Engineer: This site on a DUF6883 domain-containing protein from Thermus mixes nonpolar side chains with glutamates and exposed loop backbone. A nanobody has to cover the greasy parts without leaving polar groups stripped of water and unpaired.

The target sequence is: MALGFSPEAPEALEEALLRHTEEAEEVARRPGFLGQGLVLVLRGPLRGPRREVLLQSVWYLEEEGAAARLVTAYPWRGR

The starting nanobody is: EVQLVESGGGLVQAGGSLRLSCVASGITIEFGAKAWYRQPPGNERDWVATIFAKATLYADSVKGRFTVSRDNAKNTLYLQMNSLEPEDTATYYCWDDRHGIWGQGTLVTVSS

How do they meet?

Analyst: With each chain numbered sequentially, not by an antibody scheme, the binder's CDR1 lies against the target helix carrying L18, R19 and E22. CDR2 covers the target's T21 and strand residues L38, L40, W59 and L61. The framework, CDR2 and CDR3 share the target loop around G65 and A66. All structures and outcomes here are computed, with none measured experimentally.

Engineer: What does F31L in CDR1 do?

Analyst: Predicted affinity rises, and this mutant becomes the template. Leucine keeps phenylalanine's contacts with target L18 and R19 but leaves E22, and binder K54 loses its salt bridge to target E25. A compact, branched side chain may fit this helix better than a ring.

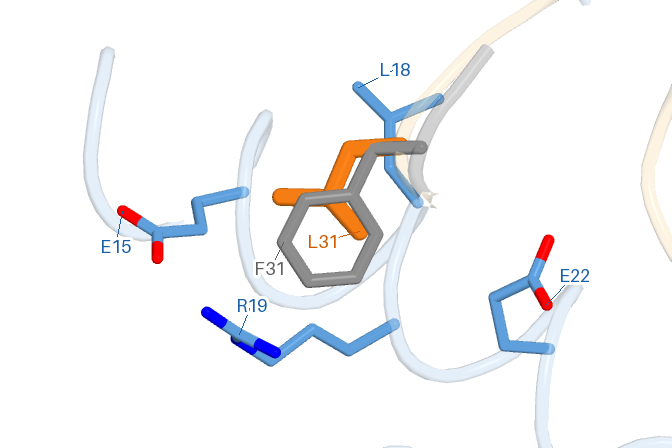
F31L beside target E15, L18, R19 and E22, with the old side chain gray, the new one orange and target residues blue. Here and below, any dashes link polar atoms that lie close in one sampled model; only those that persist from model to model count as bonds in the text.

Engineer: And A55P in CDR2?

Analyst: The calculation strongly disfavors it. Alanine rests on target L40, whereas the proline mutant has no reliable placement. Proline restricts the backbone and removes an amide hydrogen, which may distort this turn.

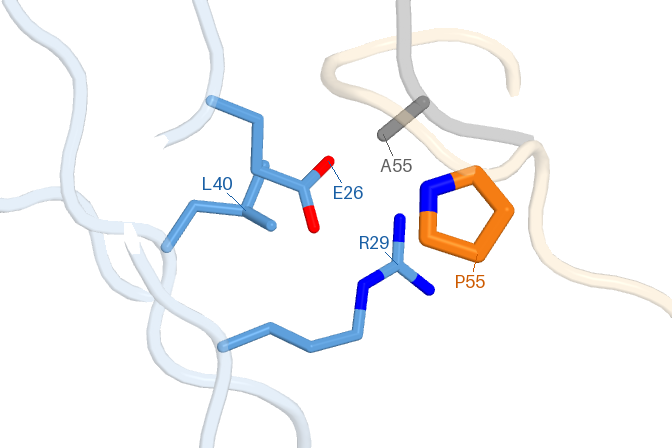
A55P laid onto the template's pose, near target E26, R29 and L40.

Engineer: How about G32Y in CDR1?

Analyst: Predicted affinity falls. Tyrosine only grazes target L18, as glycine does, and binder R98 loses its packing there. The added bulk seems to disturb a neighbor without earning a useful contact.

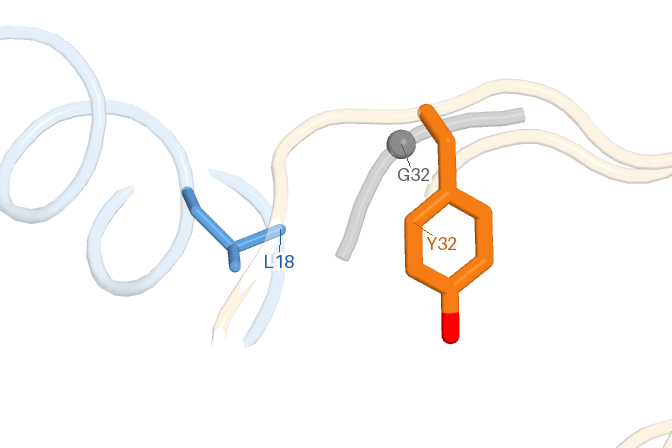
G32Y beside target L18.

Engineer: What if E30R reverses a charge in CDR1?

Analyst: Predicted affinity is about level, so the template keeps glutamate. It forms a salt bridge with target R19 but sits near the like-charged E22. Arginine still touches E22 and puts a positive charge beside R19, apparently trading one repulsion for another.

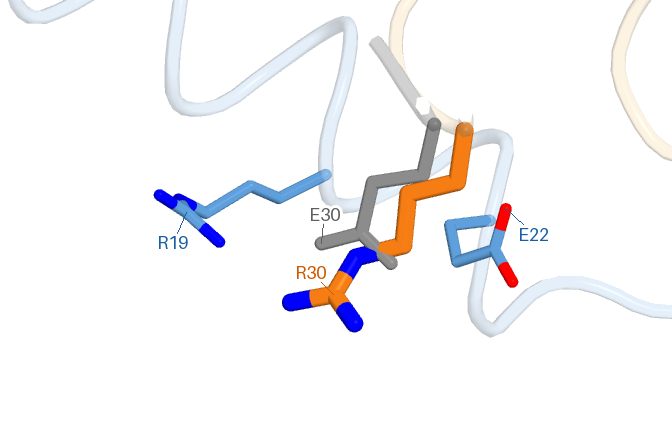
E30R with target R19 and E22.

Engineer: What comes of L57N in CDR2?

Analyst: It is disfavored by the calculation. Leucine lies against target L38 and L61, while asparagine merely brushes E62 and E63. The lost nonpolar cover probably outweighs a new contact between binder T50 and target A66.

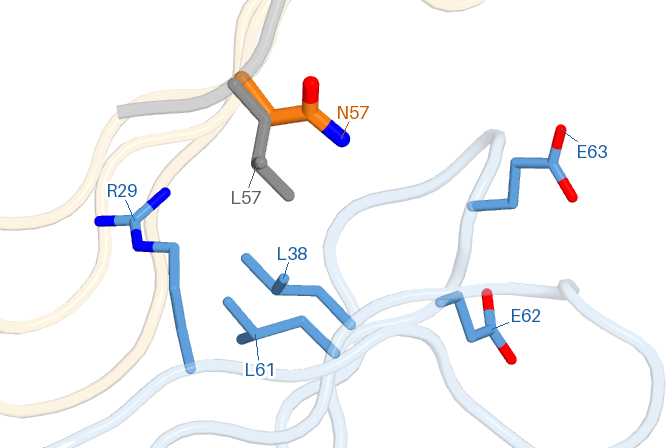
L57N among target R29, L38, L61, E62 and E63.

Engineer: And L57K at the same position?

Analyst: The calculation favors it, making F31L/L57K the template. Lysine preserves the packing on target L38 and L61 and adds hydrogen bonds to the backbone of E62 and E63. Its long carbon chain plausibly stands in for leucine while its amine reaches the carbonyls. Elsewhere, binder T50 gains contact with target A66, and binder E30 stops packing against target E22.

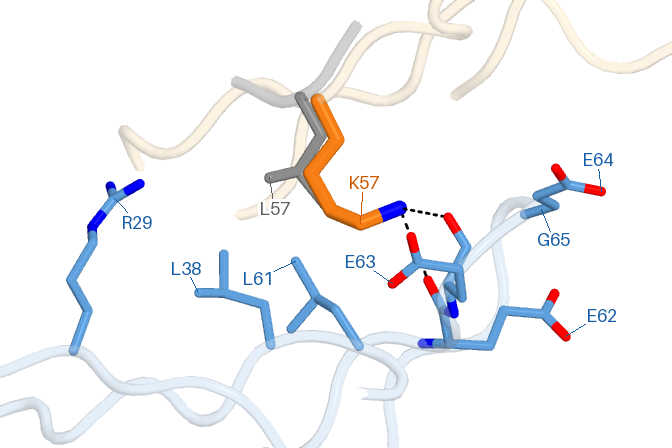
L57K with target L38, L61 and the loop from E62 to G65.

Engineer: How does F52L in CDR2 fare?

Analyst: Predicted affinity falls sharply. Phenylalanine nestles among target T21, W59, L61 and A68, and with leucine no dependable complex emerges. The smaller side chain may leave that hollow underfilled.

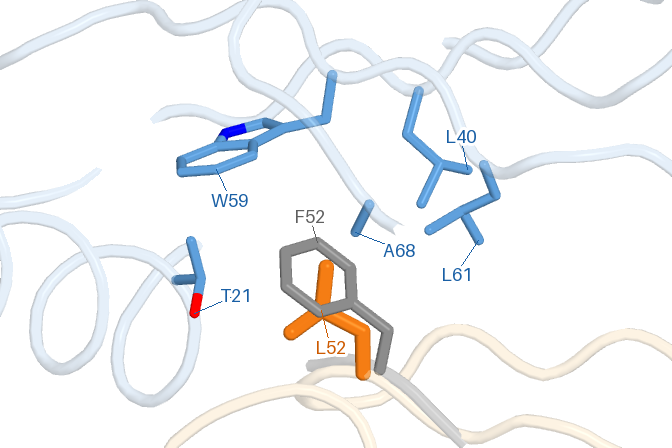
F52L among target T21, L40, W59, L61 and A68.

Engineer: What about the more flexible F52M?

Analyst: It too is heavily disfavored by the calculation, and its docking is uncertain. Being nonpolar appears insufficient here, perhaps because target W59 and L61 suit a broad, flat ring.

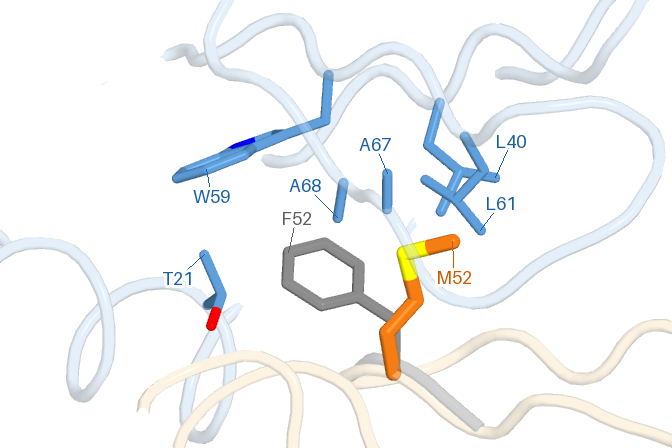
F52M laid onto the template's pose, near target T21, W59, L61 and A68.

Engineer: What happens with T50L in CDR2?

Analyst: Predicted affinity drops. Leucine keeps contact with target A66 and reaches L61, but gives up threonine's hydrogen bond to the G65 backbone. Binder W47 picks up a bond to that backbone, while binder K57 loses target L38. The small polar residue seems the better fit.

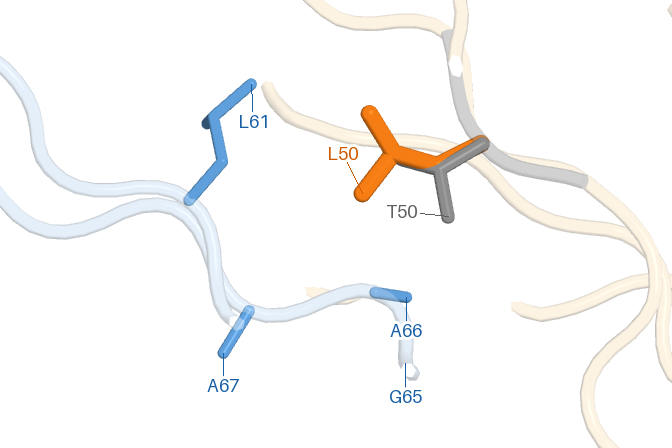
T50L beside target L61, G65, A66 and A67.

Engineer: Back in CDR1, what does L31Y give?

Analyst: The calculation disfavors it. Leucine touches target E15, L18 and R19 in this template. Tyrosine exchanges E15 for E22 and hydrogen-bonds to R19. Binder R98 gains a salt bridge to target E15, but binder E30 loses its own to R19, so accommodating the ring may cost more than it returns.

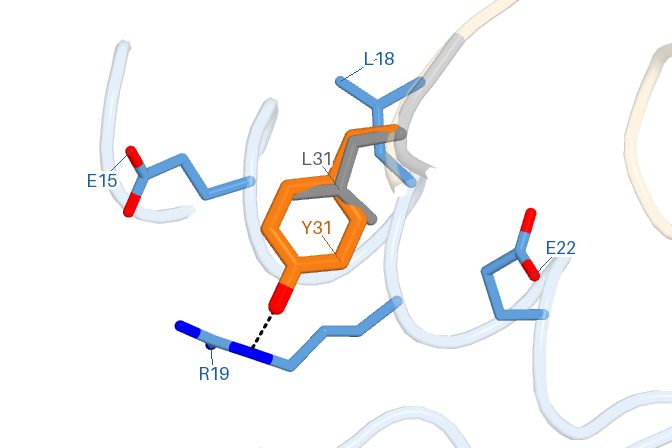
L31Y against target E15, L18, R19 and E22.

Engineer: And A53I in CDR2?

Analyst: Predicted affinity falls steeply. Alanine touches target T21, and isoleucine extends to L42 and W59 as well, while other binder contacts shift around target L61 and A66. The added contacts don't explain the loss, though crowding is possible.

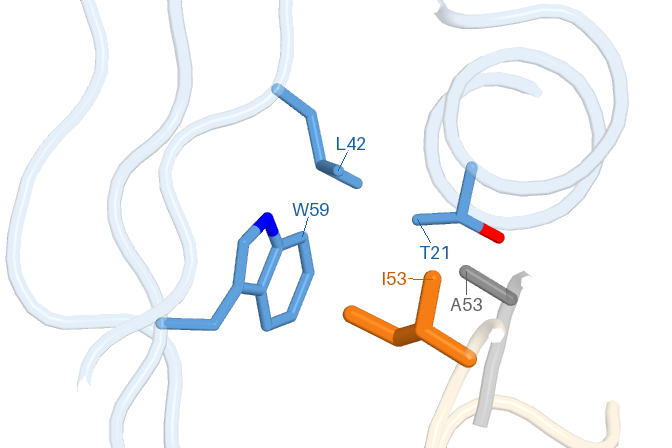
A53I with target T21, L42 and W59.

Engineer: What does F52I do?

Analyst: It is strongly disfavored by the calculation. The ring's fit against target T21, W59, L61 and A68 gives way to an uncertain pose. Leucine, methionine and isoleucine all behave this way, suggesting that aromatic size and shape matter.

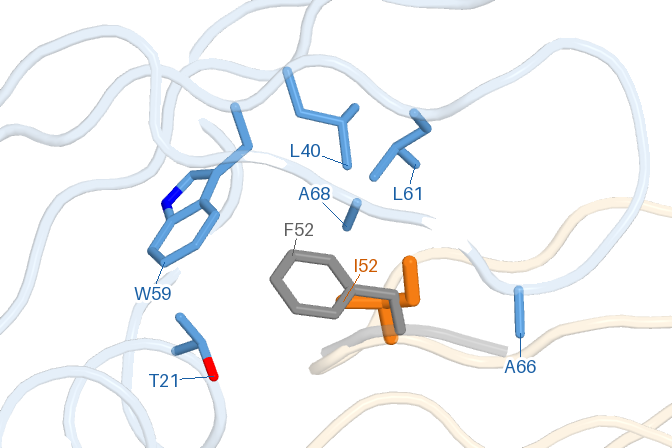
F52I among target T21, W59, L61 and A68.

Engineer: How about a charge in CDR1, with L31D?

Analyst: Predicted affinity plunges, and the mutant cannot be placed with confidence. Aspartate probably covers target L18 poorly compared with leucine, and it would bring negative charge near E15, despite the neighboring R19.

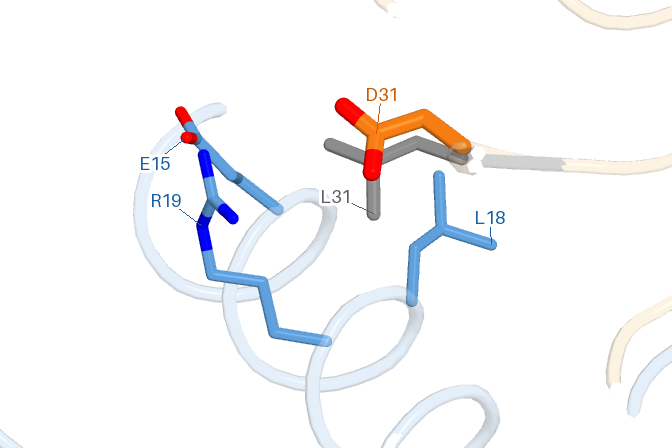
L31D laid onto the template's pose, near target E15, L18 and R19.

Engineer: What about G100K in CDR3?

Analyst: Predicted affinity rises, and the template becomes F31L/L57K/G100K. Neither glycine nor lysine holds a lasting contact with the target, although binder E30 regains its packing on target E22. The contacts offer no clear explanation. Added positive charge might suit the acidic target, or replacing glycine might steady the loop.

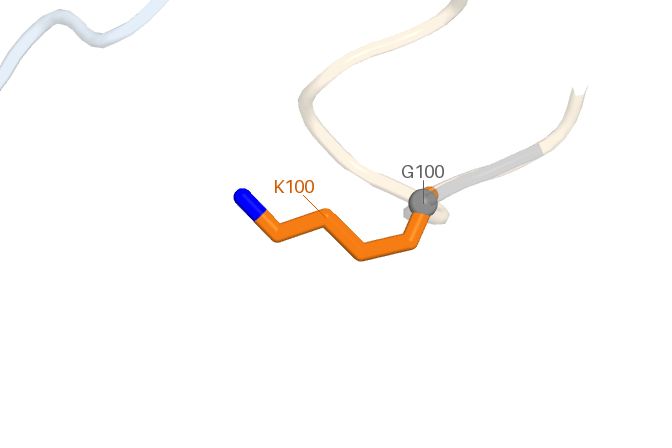
G100K, with no target residue close enough to draw.

Engineer: And A55G in CDR2?

Analyst: The calculation disfavors it by a wide margin. The contact with target L40 disappears and the binder docks differently. Together with the proline result, this suggests that alanine supplies both a useful methyl group and a suitable backbone shape.

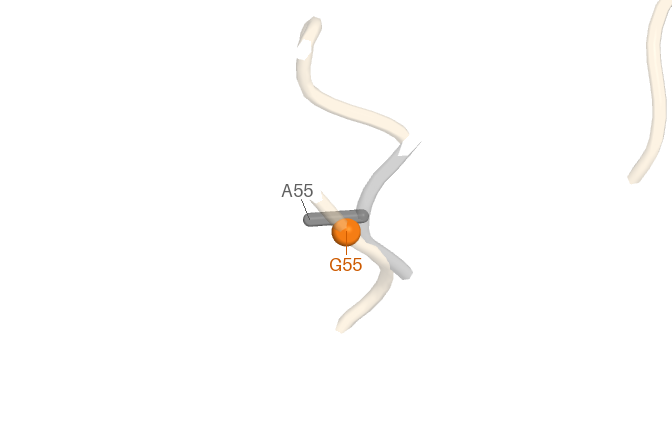
A55G with the old binder laid onto the new pose and no target residue close enough to draw.

Engineer: What follows from A33M in CDR1?

Analyst: A large fall in predicted affinity. Alanine skims target A66 and A68, whereas methionine presses on both, plus L61 and A67. Binder Y37 gains a hydrogen bond to the target's A66 backbone, but binder T50 and D97 lose their packing on that residue. The longer side chain may displace its neighbors.

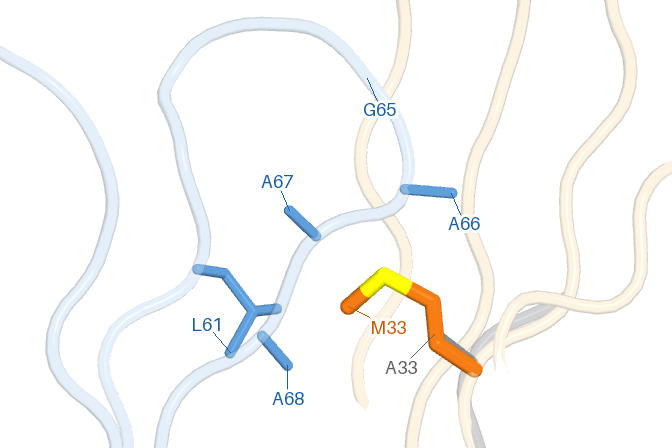
A33M beside target L61 and G65 through A68.

Engineer: How does D97M in CDR3 compare?

Analyst: It is disfavored by the calculation. Methionine keeps aspartate's contact with target A66 and adds A67, while binder E30 moves away from target E22. These changes leave the cause unclear.

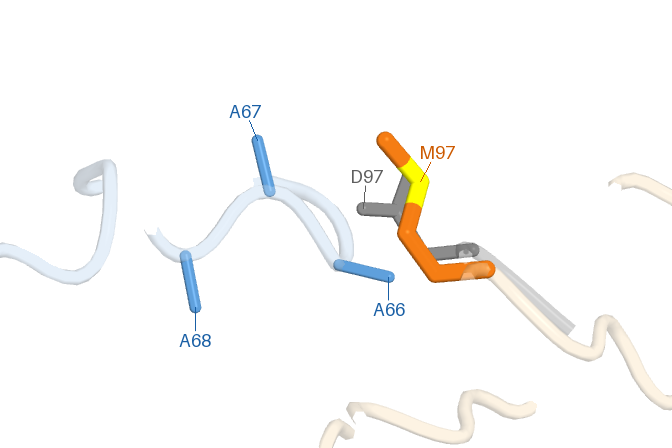
D97M near target A66, A67 and A68.

Engineer: And L31M in CDR1?

Analyst: Predicted affinity falls. Leucine's packing on target E15, L18 and R19 gives way to glancing contact with L18 and E22, and binder E30 loses its salt bridge to R19. An unbranched, flexible chain seems to settle less well on this helix.

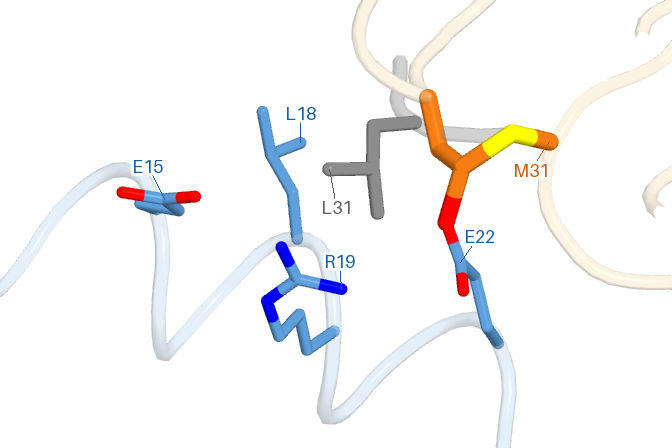
L31M against target E15, L18, R19 and E22.

Engineer: What does the CDR1 mutation A33I do?

Analyst: The calculation strongly disfavors it. Isoleucine turns alanine's light touch on target A66 and A68 into packing, but binder T50 loses target A66 and binder K57 loses target L38. As with methionine, there appears to be too little room.

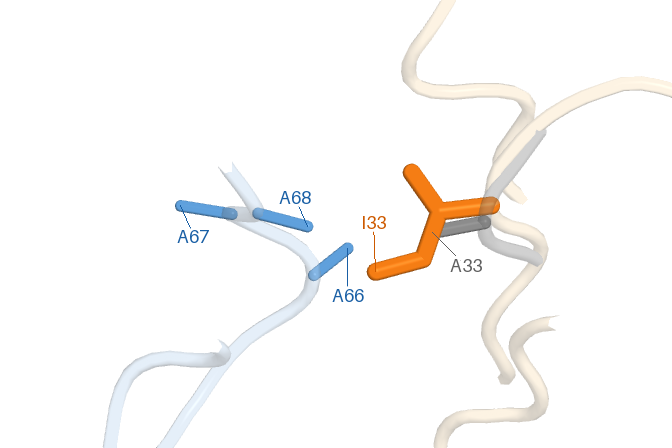
A33I beside target A66, A67 and A68.

Engineer: Which design comes out best overall?

Analyst: F31L/L57K/G100K, which has a confidently modelled interface and a predicted affinity far above that of the start.

Its sequence is: EVQLVESGGGLVQAGGSLRLSCVASGITIELGAKAWYRQPPGNERDWVATIFAKATKYADSVKGRFTVSRDNAKNTLYLQMNSLEPEDTATYYCWDDRHKIWGQGTLVTVSS

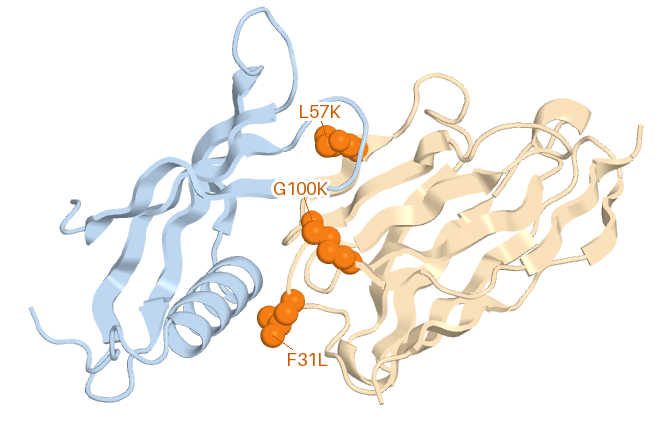
The final complex, with the target pale blue, the binder pale orange and the F31L/L57K/G100K side chains as orange spheres.

Engineer: So what does this target want from a binder?

Analyst: The predictions favor an aromatic ring at binder position 52, against target T21, W59, L61 and A68, with alanines at binder 53 and 55. They favor leucine at 31 for the target helix, and lysine at 57 to cover target L38 and L61 while bonding to the loop backbone. Binder T50 and D97 are preferred to the nonpolar replacements tried along that loop, and lysine is favored at 100 without steady contact. Binder K54, R70 and N72 supply polar contacts to target E22, though no mutant tests them.

The predictions argue against aliphatic replacements at binder 52, bulk at 32, 33 or 53, proline or glycine at 55, and a short polar residue at 57. At 31, they disfavor rings, methionine and especially aspartate. Extra contacts alone are a poor guide here, since several mutants that gain them lose predicted affinity.